# Side-chain replacements in a minibinder against aminoglycoside 6-adenylyltransferase

The target was aminoglycoside 6-adenylyltransferase from Lactobacillaceae.

Target sequence: MITTDLDKLIKLASDNKNIIAIGTEGASNDSTQISDEWTDLDVTLFVREPAREDGWWWLQQLGEPTIVQFIETQDLFGPHSGRWFSWLTRYTGTRRIDFKMTSVQAEAAYLSNDTLNTIVWRQNKGASPTAQN

Starting binder sequence: SNPLYPVPKEEILALPPEDRKRVARVIYKALGVSKEGFDYVMSNPSYFKPFAISYKFLDEVKEDLRAKEVLRRLVDEAAKRQ

All structures, and all verdicts on whether a replacement strengthened, weakened or preserved binding, were computed rather than measured.

## K56R and E60A

Both replacements lay in the binder's fourth helix. K56 formed a salt bridge with target E64 and rested against target T66, while E60 paired with target R90 and hydrogen-bonded to the backbone of target G93.

Computed binding went down, and the starting design remained the running best. R56 kept the salt bridge but left T66, and A60 made no steady contact. Removing the carboxylate opposite R90 was a plausible cause, although the two replacements were not separated.

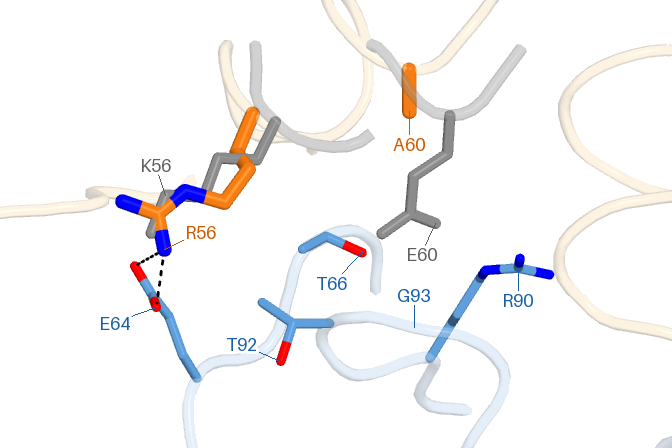
K56R and E60A near target E64, T66, R90 and G93, with old side chains in gray, new ones in orange and target residues in blue. Only one of the repeated predictions is pictured each time, with dashes for its possible hydrogen bonds; the text follows the consensus of the predictions, so the two can differ.

## Y28E and A30I

In the binder's second helix, Y28 packed against target Q69 and hydrogen-bonded to it, and A30 touched target R90.

The pair was expected to hurt. I30 still met R90 and added a backbone hydrogen bond, but E28 lost hold of Q69, and binder L31 and K49 also lost contacts there. Glutamate probably could not replace the aromatic ring's reach and packing surface.

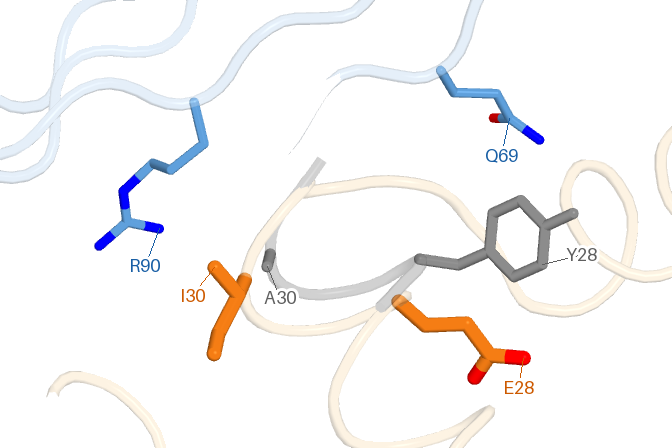
Y28E and A30I with target Q69 and R90.

## P6K and F48K

These replacements put lysines at two binder loop positions, neither of which had steady contact with the target.

The modelled interface improved, and this variant became the running best. Neither lysine engaged the target steadily. Elsewhere, binder K49, A52 and E60 gained packing on target F70, W56 and T92, respectively, while some other contacts lapsed. Any benefit seemed indirect and could not be assigned to either lysine.

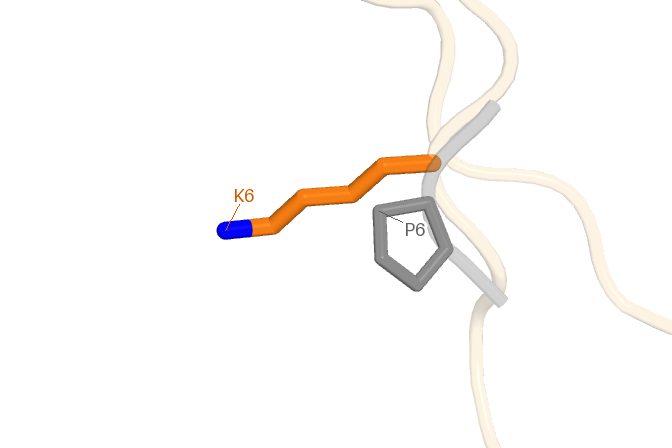
P6K, with no target residue close enough to be drawn.

## P50I and A52G

Binder P50, in the loop before the strand, only grazed target V68. Within the strand, A52 touched target W56 and made a backbone hydrogen bond with V68.

The combination was predicted to be strongly deleterious, and no reliable bound arrangement emerged. Glycine removes a methyl group and favors strands poorly, so it may have loosened the backbone pairing, though losing proline's rigidity could also have mattered.

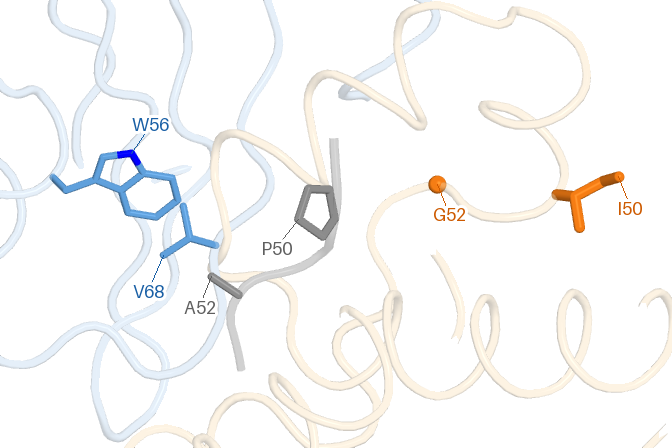
P50I and A52G laid onto the earlier design's pose, beside target W56 and V68.

## Y47L and E60D

The binder's loop residue Y47 lay against target I71. E60 bridged to target R90, touched target T92 and bonded to the backbone of target G93.

Computed binding fell sharply, leaving the binder's position uncertain. Aspartate keeps the charge but is one methylene shorter, and perhaps could not reach R90 as well. The smaller side chain at 47 may have contributed.

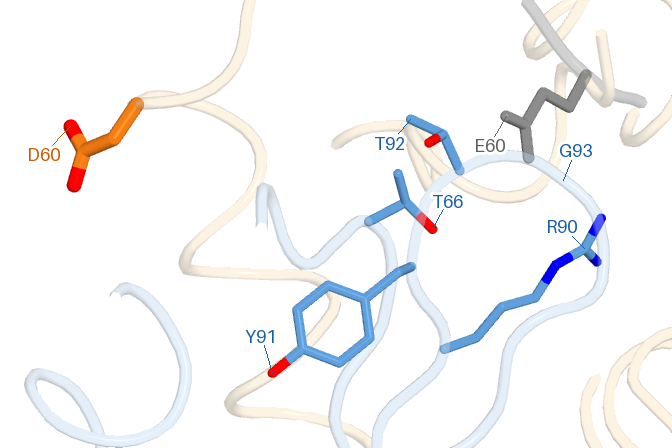
E60D laid onto the earlier design's pose, near target R90, T92 and G93.

## F51L and E60K

This variant changed the binder's strand residue F51, which now packed against target Q69, and reversed the charge of E60, the partner of target R90.

It was expected to reduce affinity greatly, and the complex could not be modelled with confidence. Lysine would face a like charge in R90, and leucine lacks phenylalanine's broad, flat face. Either might have been enough.

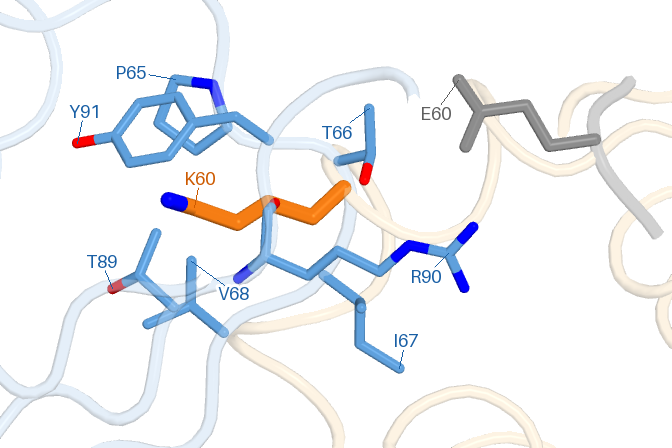
E60K laid onto the earlier design's pose, near target T66, I67 and R90.

## N44R and Y55R

Arginines replaced binder N44, in a loop, and Y55, in the fourth helix. Neither original residue touched the target consistently.

The change was expected to help and was carried forward, with the two earlier lysines, as the running best. The arginines made no lasting contacts themselves. Binder L4 regained target V68, K6 reached target W56 and V41 met target I71, while K49 and E60 each lost some packing. These shifts did not clearly explain the gain.

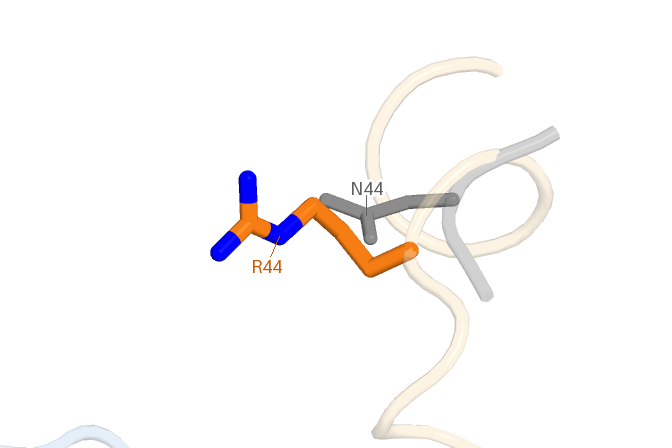
N44R, with no target residue near enough to be shown.

## R25K and P50I

R25, in the binder's second helix, had no steady target contact. Binder P50 by now made a backbone hydrogen bond with target F70.

This pair was predicted to be neutral, so the running best stood. K25 stayed off the target, while I50 preserved the hydrogen bond and added packing on F70. Proline therefore seemed dispensable, which cast suspicion on glycine in the earlier P50I and A52G variant.

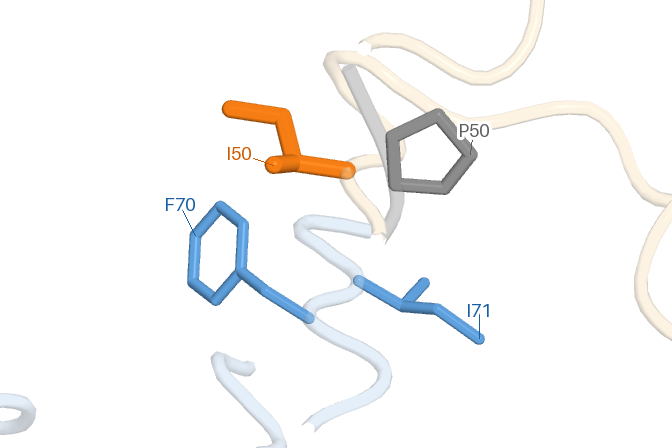
P50I beside target F70 and I71.

## A52G and K62T

Binder A52 touched target W56 and paired with the backbone of target V68. K62, in a binder loop, had no regular partner on the target.

The modelled interface deteriorated severely, with no dependable placement of the binder. Two variants containing G52 had now behaved alike, despite different companion replacements. The likeliest inference was that alanine steadied the strand in a way glycine could not.

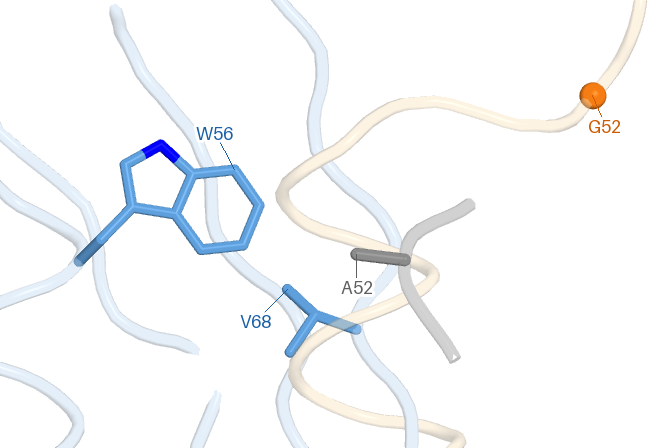
A52G laid onto the earlier design's pose, next to target W56 and V68.

## L31N and F51D

From the second helix, binder L31 covered target I67, V68 and L88. Binder F51 lay against target Q69. Both were given smaller, polar side chains.

Computed binding went far down, and no credible complex was obtained. Asparagine and aspartate are costly to strip of water, and probably made poor substitutes for nonpolar packing at these sites.

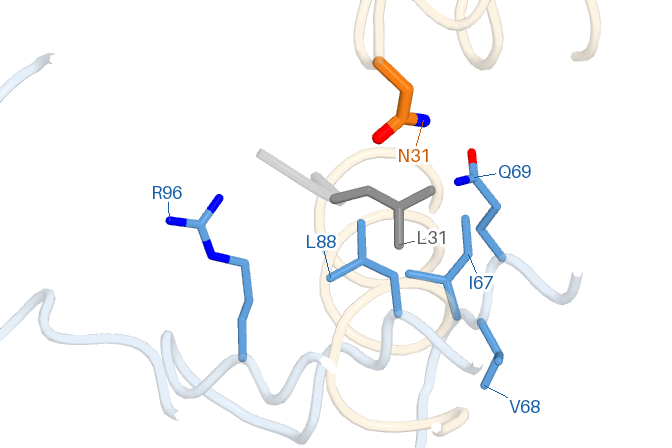
L31N laid onto the earlier design's pose, facing target I67, V68 and L88.

## Y47S and P50M

Both replacements fell in the loop before the binder's strand, where Y47 touched target I71 and P50 bonded to the backbone of target F70.

Predicted affinity was essentially unchanged, and the variant was not adopted. S47 hydrogen-bonded to the backbone of target E72, as did binder K48, while M50 kept its backbone bond and packed on F70. The loop appeared adaptable, suggesting that E60D had been the larger problem when paired with Y47L.

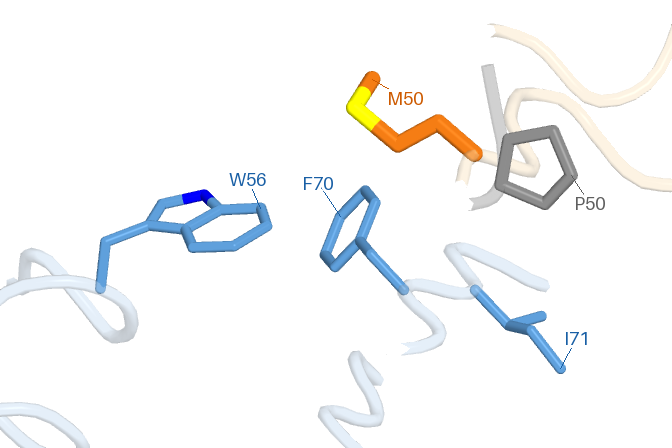
P50M with target W56, F70 and I71.

## P50M and F51I

The backbone of binder P50 bonded to target F70, and its neighbor F51 presented a ring to target Q69.

Together, the replacements were expected to hurt badly, and the binding geometry became uncertain. Since methionine at 50 had been tolerated alongside S47, F51I was the likelier cause. Being hydrophobic was apparently insufficient at 51, where the ring's size or shape may have mattered.

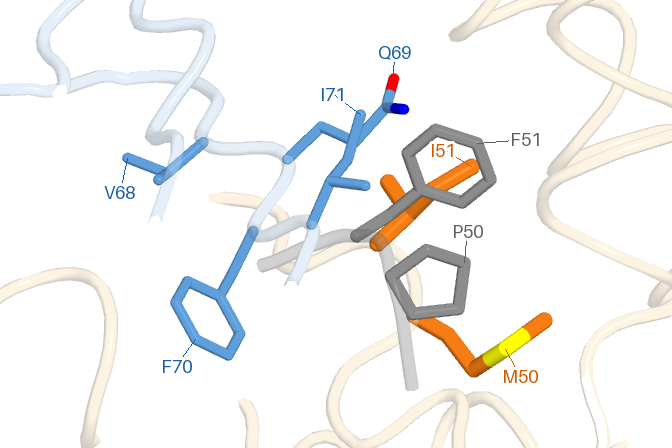
P50M and F51I near target V68, Q69, F70 and I71.

## L31K and F57M

Binder L31 sat on target I67, V68 and L88, and F57, in the fourth helix, on target T66 and I67.

This variant was predicted to be highly deleterious and gave no trustworthy bound structure. Lysine would bring a charge onto a nonpolar patch, while methionine would exchange a rigid ring for a flexible chain. Both could have weakened the packing around I67.

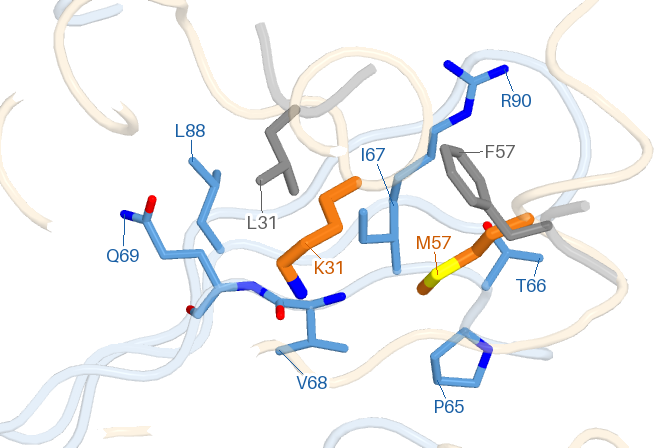
L31K and F57M laid onto the earlier design's pose, around target T66, I67, V68 and L88.

## A52E and E60Q

Binder A52 contacted target W56 and the backbone of target V68, while binder E60 held its salt bridge to target R90.

Computed binding declined. E52 retained the strand pairing and packed on V68, but lost W56. Q60 found hydrogen bonds to target T66 and the backbones of target Y91 and G93, yet gave up the salt bridge. The neutral bonds apparently did not compensate for the losses at the two sites.

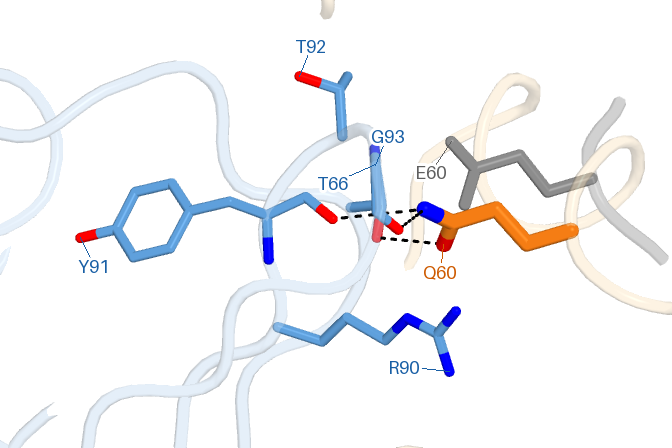
E60Q among target T66, R90, Y91, T92 and G93.

## L31F and S54T

Binder L31 packed on target I67, V68 and L88. In the binder's strand, S54 rested against target T66 and hydrogen-bonded to its backbone. Both replacements added bulk.

The pair was expected to reduce affinity substantially. F31 nevertheless kept leucine's contacts and added target Q69 and R96, and T54 preserved serine's bonds. Binder N2 and L4 lost some packing. Crowding may have shifted the binder, but the local contacts did not account for so large a drop.

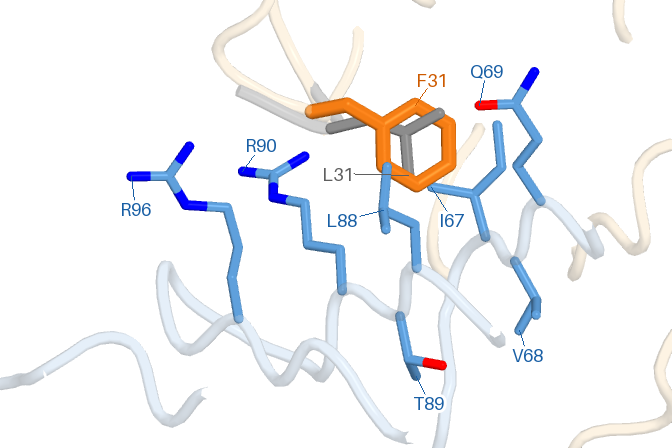
L31F with target I67, V68, Q69, L88 and R96.

## S54N and E60M

Binder S54 was hydrogen-bonded to the backbone of target T66, and binder E60 was paired with target R90.

The modelled interface deteriorated drastically, and no convincing pose remained. Methionine cannot form a salt bridge, and asparagine may have been too large for the close fit against T66. Their shares of the loss were unresolved.

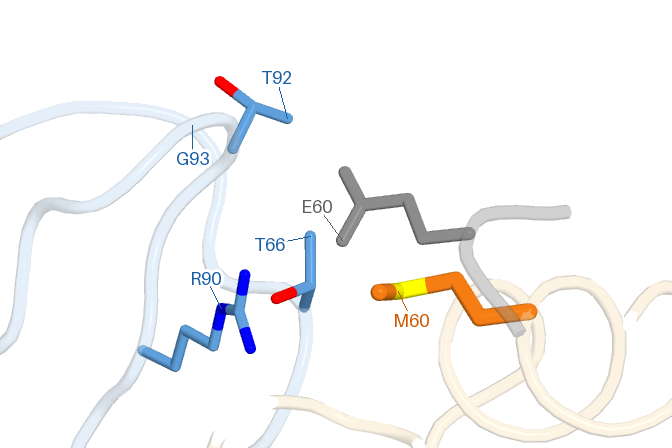
E60M near target T66, R90, T92 and G93.

## L4F and F51H

In the binder's N-terminal loop, L4 nestled against target W56, P65, T66 and V68. Binder F51 packed on target Q69.

Computed binding dropped steeply, and the binder could not be placed reliably. Phenylalanine may have overfilled the leucine site. Histidine is aromatic but smaller and more polar than phenylalanine, and its result matched those of leucine, aspartate and isoleucine at 51.

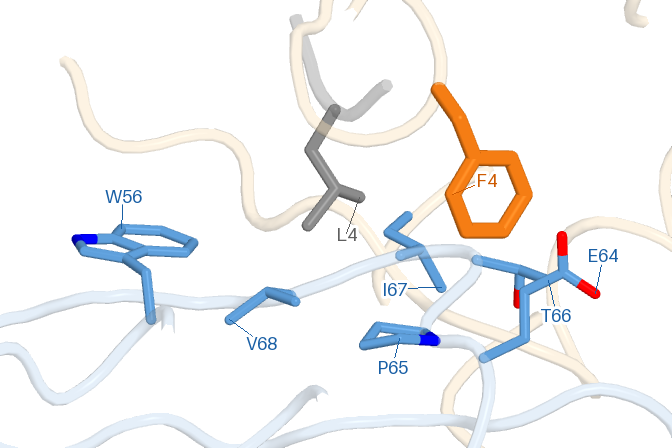
L4F laid onto the earlier design's pose, beside target W56, P65, T66 and V68.

## A30N and F57L

Binder A30 touched target R90 and bonded to it through the backbone. Binder F57 covered target T66 and I67.

The replacements were predicted to be deleterious. N30 still packed on and hydrogen-bonded to R90, and L57 kept both partners, but binder L4 and K6 lost contacts. Leucine may have filled the site less fully, or asparagine, which favors helices less than alanine, may have unsettled the second helix.

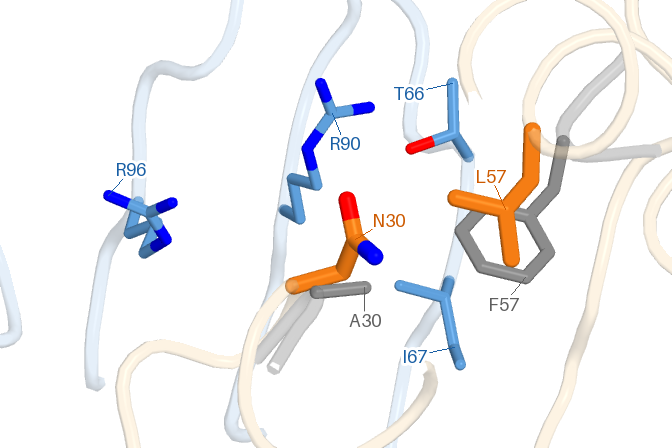
A30N and F57L with target T66, I67, R90 and R96.

## A52F and K56L

Binder A52 lay against target W56 and paired with target V68. Binder K56 packed on target E64 and formed a salt bridge with it.

This variant was expected to hurt. F52 kept alanine's contacts and reached target F70, whereas L56 touched E64 without the charge pairing. Binder K6 also left W56. The lost salt bridge, or displacement by the larger ring, probably outweighed the added packing.

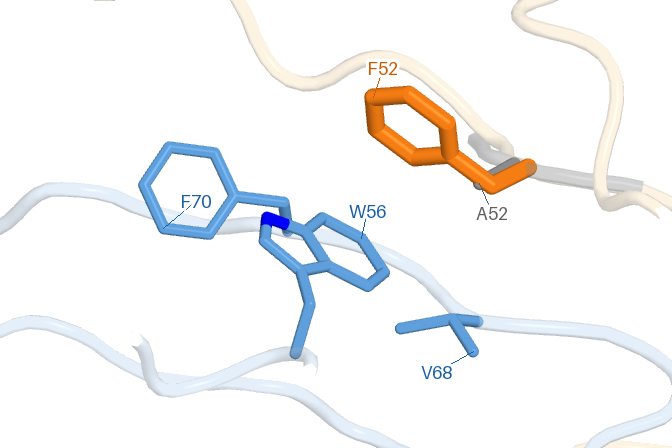
A52F next to target W56, V68 and F70.

## What the target asks of a binder

The best design overall carried P6K, F48K, N44R and Y55R. Its modelled interface was confident, and it was predicted to bind far better than the starting design.

Final binder sequence: SNPLYKVPKEEILALPPEDRKRVARVIYKALGVSKEGFDYVMSRPSYKKPFAISRKFLDEVKEDLRAKEVLRRLVDEAAKRQ

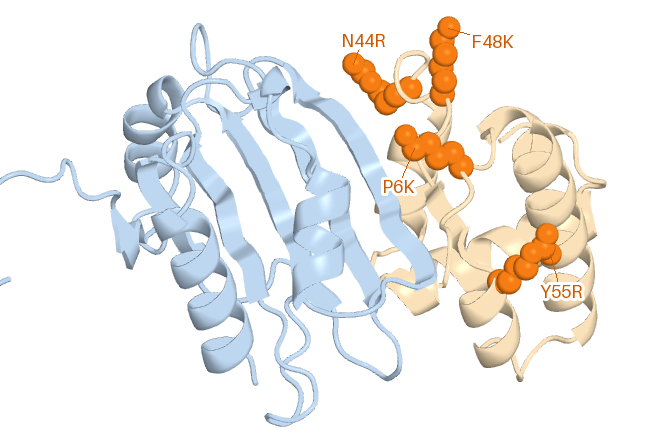
The final complex, with the target in pale blue, the binder in pale orange and side chains that differ from the start as orange spheres.

The predictions favored a binder that pairs its backbone with the target's strand, through binder positions 50, 52 and 54 opposite target F70, V68 and T66. Alanine was preferred at 52, serine at 54, and phenylalanine at 51 against target Q69. Around this pairing, they favored nonpolar packing of the original size: binder I27, L31, I53 and F57 on target I67, and binder L4 beside target W56. At the edges, they favored binder K56 opposite target E64, and binder A30 and E60 at target R90, where glutamate's length and charge both appeared to count.

Because replacements came in pairs, these preferences remain inferences. The predictions argued against glycine or larger residues at 52, polar or bulkier residues at 31, substitutes for F51 and loss of either salt bridge. Positions 47 and 50 had some latitude. The only predicted gains came from basic residues at peripheral positions, with the central side chains left intact.